# Shaping a nanobody against a Pedobacter HPt domain protein

The target, an HPt domain-containing protein from an unclassified Pedobacter: MNNTNEIAKPLDLSFLEKMSGNSPKFILNMIDLFISQMPVLLSTVEEAMSQKDLDKIASTVHKMKTSFTYFGRADITEQLKAIEQQALDRMDIKTLSMCLEDLKVPIGILTVQLHDYKSNFQF

The starting nanobody: EVQLVESGGGVVQPGGSLRLSCAASGSSERPIVGAWYRQAPGKQRELVALIVSSGRTLSADSVKGRFTISRVNAKDTVYLQMNSLRPEDTALYYCYMWGSEGSRFGDYWGQGTLVTVSS

Modelled complex:
Amino acid sequence: MNNTNEIAKPLDLSFLEKMSGNSPKFILNMIDLFISQMPVLLSTVEEAMSQKDLDKIASTVHKMKTSFTYFGRADITEQLKAIEQQALDRMDIKTLSMCLEDLKVPIGILTVQLHDYKSNFQF
Amino acid sequence: EVQLVESGGGVVQPGGSLRLSCAASGSSERPIVGAWYRQAPGKQRELVALIVSSGRTLSADSVKGRFTISRVNAKDTVYLQMNSLRPEDTALYYCYMWGSEGSRFGDYWGQGTLVTVSS
């Protein structure tokens, strides 16, 4: 799927596999949670940015971080940590919005990859 | 509310070509990620190709060199050009979009369009 790695990293579930003892039910539940909750968290951050609510931005981004480590995307976790710290440091909303914008495509691609992974389990 | 409408499916002989299209009604905004999935009879649904808002694309190894996902600038339409079709490409093809540039996040699925490759 992803020969370029420039657009997408290969899906890496090794962390979840180790944590779960290779339990398919645990892995699928974590995928379902990500797919259902991440859009809500993104909408919450976008609303907080429109309201210039830096505390809400920081707290919501904080909630988002853990999921990406579970799916082998510690790089996204670190970018979210930076956004969280920038919000705590009262940085300009436009800067925070630009940094968040850079994450939307990678999050969407991860969601696509997770849907593909689920499909391989259901038969 | 956003609805995905696919078209372009049909019956074609091996070696032939088809072009699938997918439009989002109720919104004119580009998806953050657009994709095509397919499901053959008795098989699992699989990702065929994706395109991101910048225009960059990825395709499954099974269709590389034969299928191209694309979009037209200034439109919310995503295309799948399918060339050199083989009987194993027979499937129901689903359009998928994740998010939009207007800050709607989440999954959008089409109903599917059938492609049959047979002699």

All structures and effects on binding here are computed, and none has been measured in a laboratory. Numbering is sequential along each chain rather than by an antibody scheme.

The site is mostly helical. The binder's CDR3 covers target Pro39, Leu42, Ser43 and Glu46 and reaches across to Gly108, Thr111 and His115. CDR1 and CDR2 meet target Val105, CDR2 also touches the target's N-terminal loop, and the framework rests near target Val112 and Asp116. Each mutant carries several replacements in the binder and is compared with the current lead, initially the starting nanobody.

## CDR2 and the contacts around target His115

What happens with R56N, Y96W and D107S? The modelled interaction gets weaker. Binder Asn56 adds a hydrogen bond to target Thr4, but Trp96 trades contact with target His115 for Thr111, and the short Ser107 loses the hydrogen bond that aspartate makes to His115. A looser hold on this histidine may explain the decline.

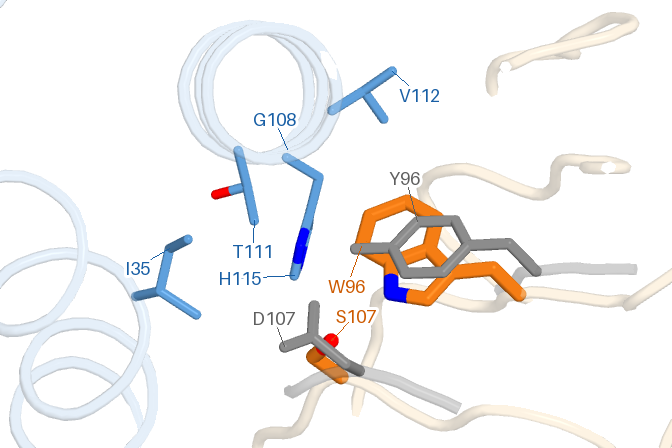
Y96W and D107S near target Thr111, Val112 and His115, with old side chains gray, new ones orange and target residues blue. Only one of the repeated predictions is pictured each time, with dashes for its possible hydrogen bonds; the text follows the consensus of the predictions, so the two can differ.

How do V52W, R56H and Y96N fare? They are strongly disfavored by the calculation, which finds no reliable binding arrangement. In the current lead, binder Val52 sits against target Val105 and Ile109, and Tyr96 against target Val112 and His115. Tryptophan may crowd the first spot, while asparagine offers the second little nonpolar surface.

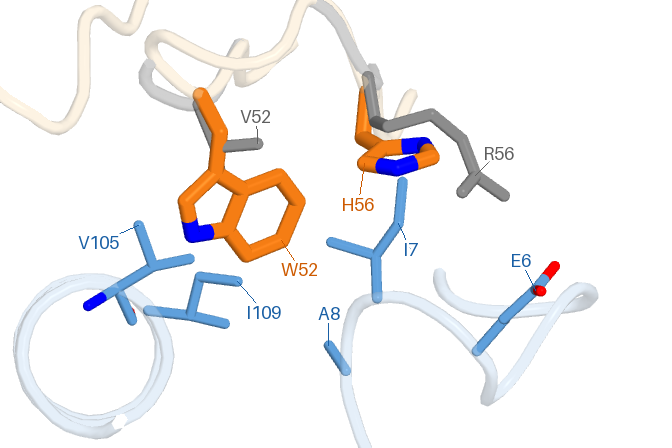
V52W and R56H overlaid on the earlier pose, near target Ile7, Val105 and Ile109.

## CDR1 and CDR3 across the target helices

What follows from I32Y, V33H, F105W and G106L? Together they are predicted to destabilize the complex greatly. The binder shifts: its His33 hydrogen-bonds to target Glu101, but Tyr32 and Leu106 find no lasting partner, and Trp105 lacks phenylalanine's contact with target Glu46. Framework Tyr37 and Leu47 lose their hold on target Val112. The added bulk may prevent the original seating.

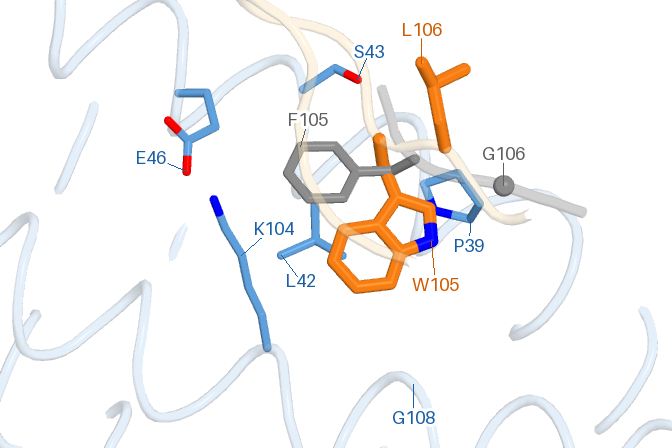
F105W and G106L near target Pro39, Leu42, Ser43 and Lys104.

And V52T, L58Y and W98F? The modelled interaction gets much weaker, with no dependable pose. These replacements alter binder contacts with target Val105 and Ile109, with Ile7, and with the patch around Leu42 and Gly108, respectively. All are fairly conservative, and the contacts do not explain so large a loss.

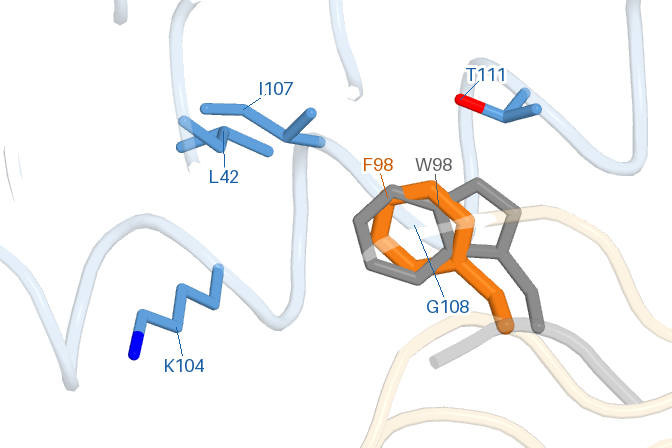
W98F near target Leu42, Ile107, Gly108 and Thr111.

What do I32Y, S103R, F105V and D107E do? This mutant is favored by the calculation and becomes the current lead. Binder Tyr32 keeps isoleucine's packing against target Lys104 and Val105 and adds a hydrogen bond to Glu101. Binder Arg103 reaches beyond target Glu46 to form a salt bridge with Glu47 and a hydrogen bond with Ser50, a natural match for an acidic patch.

The smaller binder Val105 covers less than phenylalanine but retains target Leu42 and makes a backbone hydrogen bond to Ser43. Binder Glu107 preserves the bond to target His115. The new polar contacts plausibly help, though no single replacement can be credited.

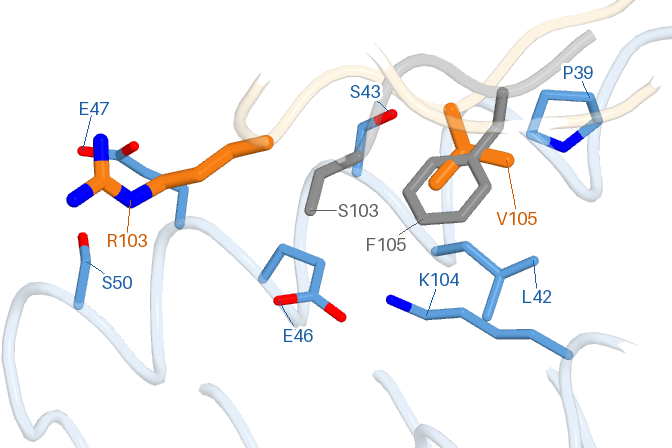
F105V and S103R near target Leu42, Ser43, Glu46, Glu47 and Ser50.

What is the effect of V33F, S53M, W98F and R103G? The calculation heavily disfavors them and cannot place the binder with confidence. Glycine removes the side chain that pairs with target Glu47. Binder Val33 lies close against target Gly108 and Ile109, where an aromatic ring may not fit.

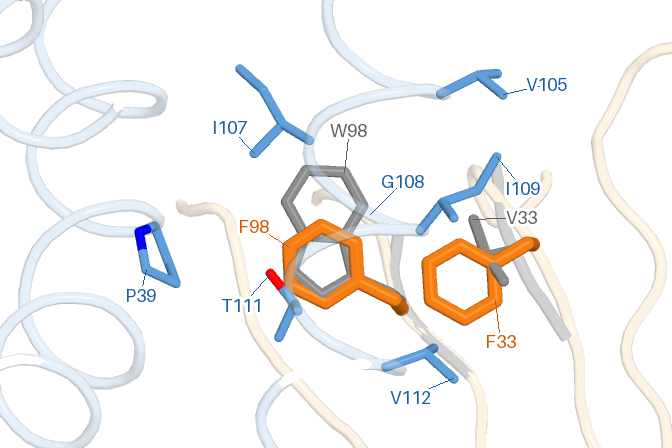
W98F and V33F overlaid on the earlier pose, near target Gly108, Ile109 and Thr111.

How does the complex respond to Y32N, V33H, S100I and V105T? It is predicted to be severely destabilized, leaving no trustworthy pose. Binder Asn32 lacks the ring that lies along target Lys104 and Val105, His33 again puts a ring near target Gly108, and Thr105 brings a hydroxyl to a contact with the nonpolar target Leu42. Any of these could contribute.

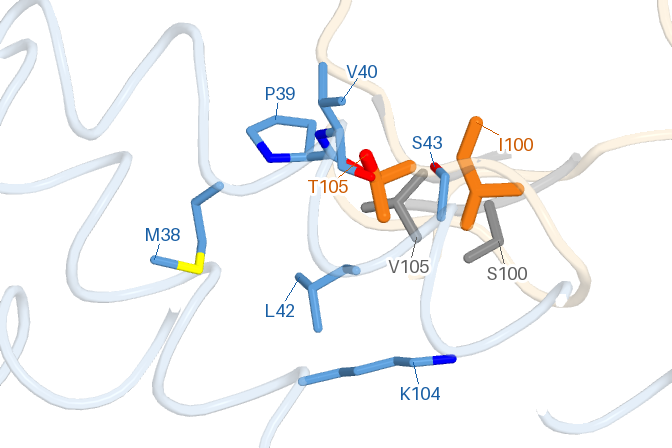
V105T and S100I overlaid on the earlier pose, near target Leu42, Ser43 and Lys104.

## The acidic patch and the target's N-terminal loop

Where do L58R, S59T, Y96L and R103V leave the design? The modelled interaction is essentially unchanged, so the current lead stays. Binder Val103 still touches target Glu46 and Glu47 but forms no salt bridge, and Leu96 only grazes target Val112 and His115. Meanwhile binder Arg58 gains hydrogen bonds to the backbone of target Ile7 and Lys9, perhaps offsetting those losses.

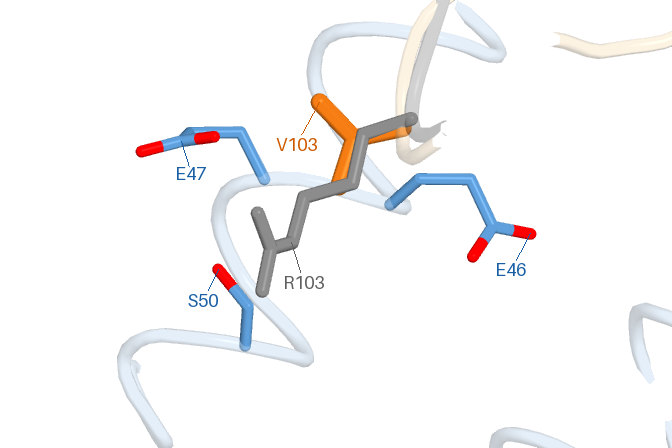
R103V near target Glu46, Glu47 and Ser50.

What about V52L, Y96R, R103E and V105I? The modelled interaction weakens sharply, and no convincing pose emerges. Binder Glu103 would face like charges on target Glu46 and Glu47, while Arg96 would bring a charge against target Val112. Both are plausible liabilities, as is the extra bulk of binder Leu52.

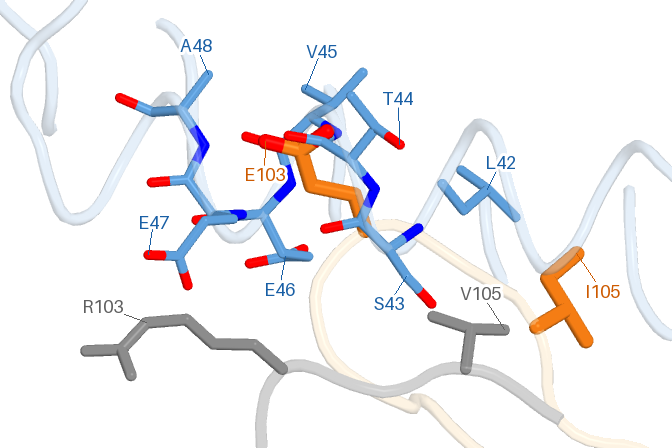
V105I and R103E overlaid on the earlier pose, near target Leu42, Glu46 and Glu47.

What comes of R56F, T57G, S59T and R104K? The calculation is about indifferent, and they are not kept. Binder Phe56 touches target Thr4 in place of Ile7, positions 57 and 59 stay clear of the target, and Lys104 only brushes target Ser43, as arginine does. These positions appear peripheral.

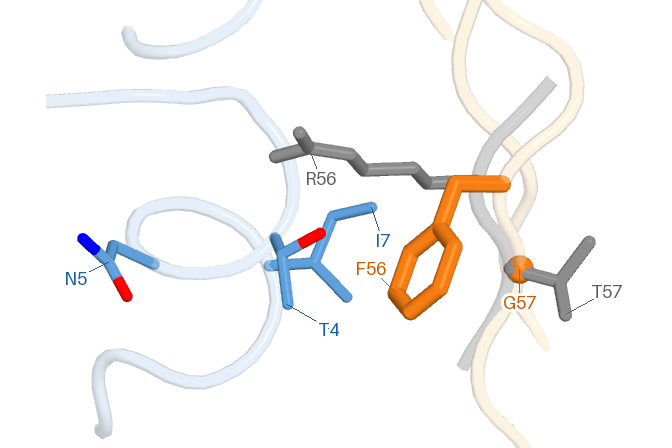
R56F and T57G near target Thr4, Asn5 and Ile7.

How do V52T, R56S and W98F perform? They are predicted to stabilize the complex, and this mutant becomes the current lead. Binder Thr52, similar in shape to valine, keeps target Val105 and Ile109, while Ser56 gives up target Ile7. Binder Phe98 covers only target Gly108 and Thr111, releasing Leu42, Lys104 and Ile107.

Elsewhere, binder Tyr37 gains packing against target Asp116 and Glu107 against target His115, although Arg103 loses its bond to target Ser50. Smaller side chains may let the surfaces settle together differently. V52T and W98F also appear in a strongly disfavored mutant of the starting nanobody, so their value seems to depend on the surrounding sequence.

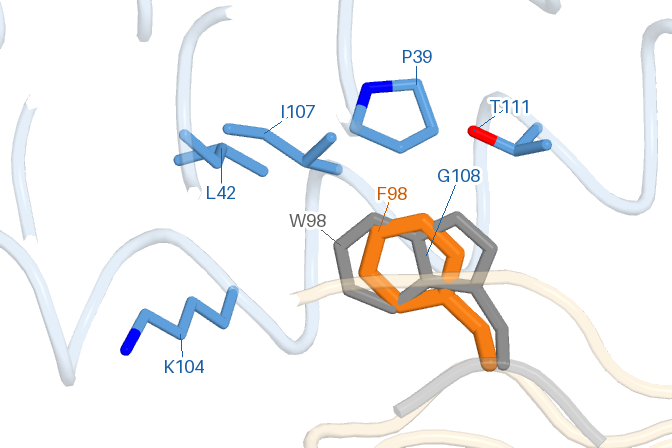
W98F near target Leu42, Lys104, Gly108 and Thr111.

## The surface from target Glu101 to His115

What results from R30I, S53K and L58Y? Predicted stability stays about level, and the current lead is retained. Binder Ile30 gives up arginine's salt bridge to target Glu101, and Lys53 supplies one instead, suggesting that either loop can provide the positive charge. Binder Tyr58 picks up target Ile7, while Tyr32 loses the hydrogen bond it makes to target Lys104 in the current lead.

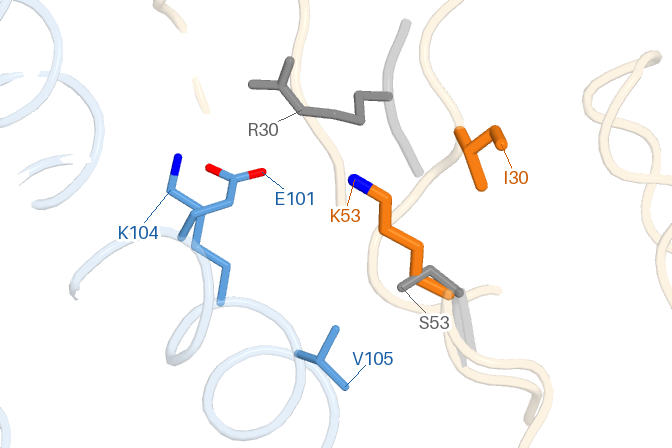
S53K and R30I near target Glu101, Lys104 and Val105.

What happens with Y96S, R104Y and V105F? This combination is strongly disfavored, and its placement is uncertain. Serine removes the binder ring that rests on target Val112 and His115. The other replacements add rings near target Leu42 and Ser43, but the starting nanobody accommodates Phe105, so size alone at that position is an incomplete explanation.

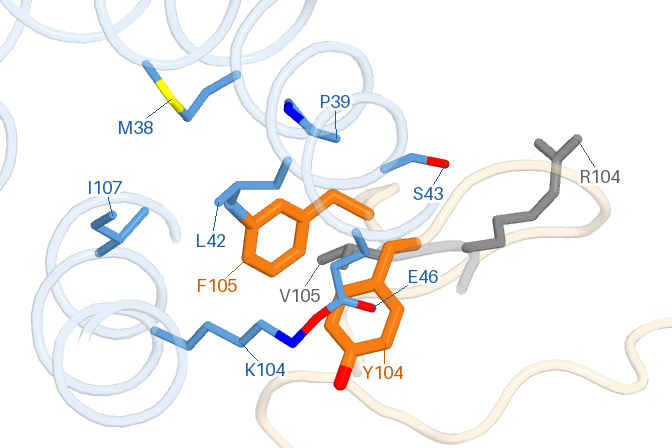
V105F and R104Y near target Pro39, Leu42, Ser43 and Glu46.

How do V33I, G106K and E107Q compare? The modelled interaction is about as strong as before, so they are not carried forward. Binder Ile33 keeps target Val105 and Gly108 but loses Ile109, and Lys106 finds no stable partner. Binder Gln107 still hydrogen-bonds to target His115 and also reaches the backbone of Ile35, suggesting that negative charge is dispensable here.

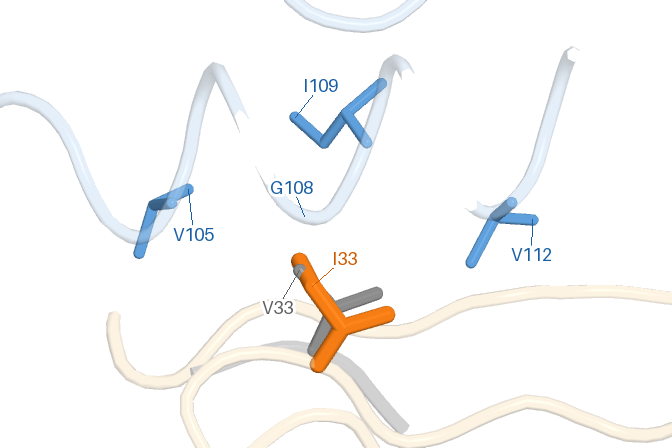
V33I near target Val105, Gly108 and Ile109.

What do R30L, Y32F, S53D and S56W bring? A large destabilization is predicted. Binder Leu30 loses the salt bridge to target Glu101, this time with no substitute. Binder Phe32 still lies on target Lys104 and Val105 but lacks the hydroxyl that bonds to Glu101 and Lys104. Binder Asp53 sits near the like charge of target Glu6, and Trp56 touches target Ala8. Leaving Glu101 unpartnered is a likely cost.

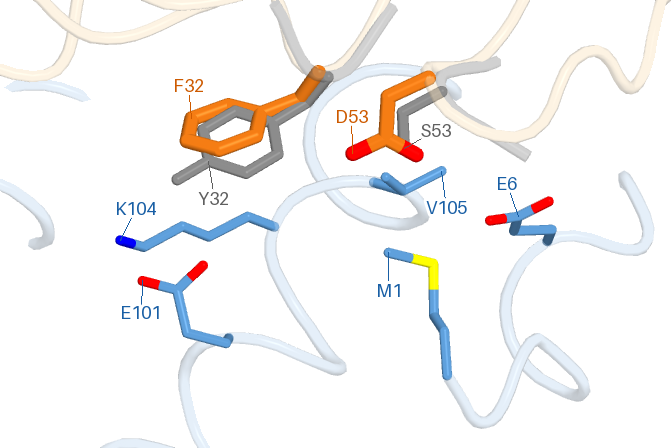
Y32F and S53D near target Glu6, Glu101, Lys104 and Val105.

And A35L, S54K, Y96S and R103S? The modelled interaction is far weaker, with no credible pose. Binder Ala35 and Tyr96 both touch target Val112, so leucine may crowd it while serine leaves a gap. The mutant also alters binder Ser54, which hydrogen-bonds to target Glu6, and removes the arginine paired with target Glu47.

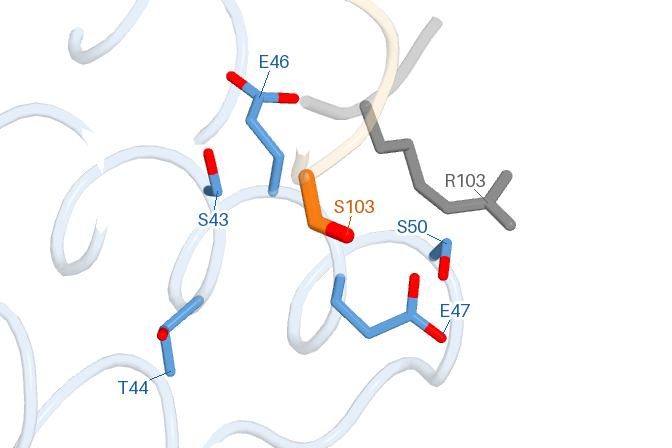
R103S overlaid on the earlier pose, near target Glu46, Glu47 and Ser50.

## The whole interface

The best design carries I32Y, V52T, R56S, W98F, S103R, F105V and D107E. Its interface is confidently predicted, and its modelled interaction is far stronger than the starting nanobody's.

Its sequence: EVQLVESGGGVVQPGGSLRLSCAASGSSERPYVGAWYRQAPGKQRELVALITSSGSTLSADSVKGRFTISRVNAKDTVYLQMNSLRPEDTALYYCYMFGSEGRRVGEYWGQGTLVTVSS

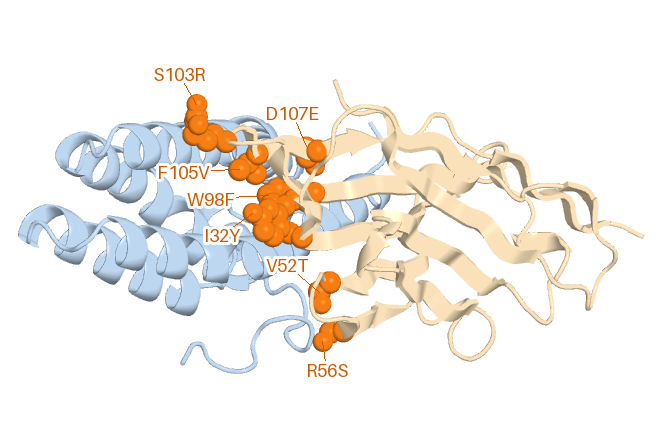
The final complex, with the target pale blue, the binder pale orange and side chains that differ from the start as orange spheres.

## What this target wants

Because replacements come in groups, these preferences are inferences. Along target Val105, Gly108, Ile109 and Val112, the predictions favor compact binder residues: valine or isoleucine at 33, alanine at 35, and threonine or valine at 52. They favor an aromatic ring at 98, with phenylalanine in the best design, and tyrosine at 96, where leucine is tolerated in one combination. Binder Val105 suits target Leu42, while framework Tyr37, Leu47 and Trp109 stay in place against target Val112, His115 and Asp116.

At the polar edges, the calculation favors binder Tyr32 and a positive charge at 30 or 53 for target Glu101, and glutamate or glutamine at 107 for target His115. Arginine at 103 complements target Glu47, though its salt bridge is not indispensable. Binder positions 56 to 59 appear more permissive.

The predictions argue against rings at binder position 33, enlargement at 35 or 52, small polar or charged residues at 96, and acidic side chains facing the target's glutamates.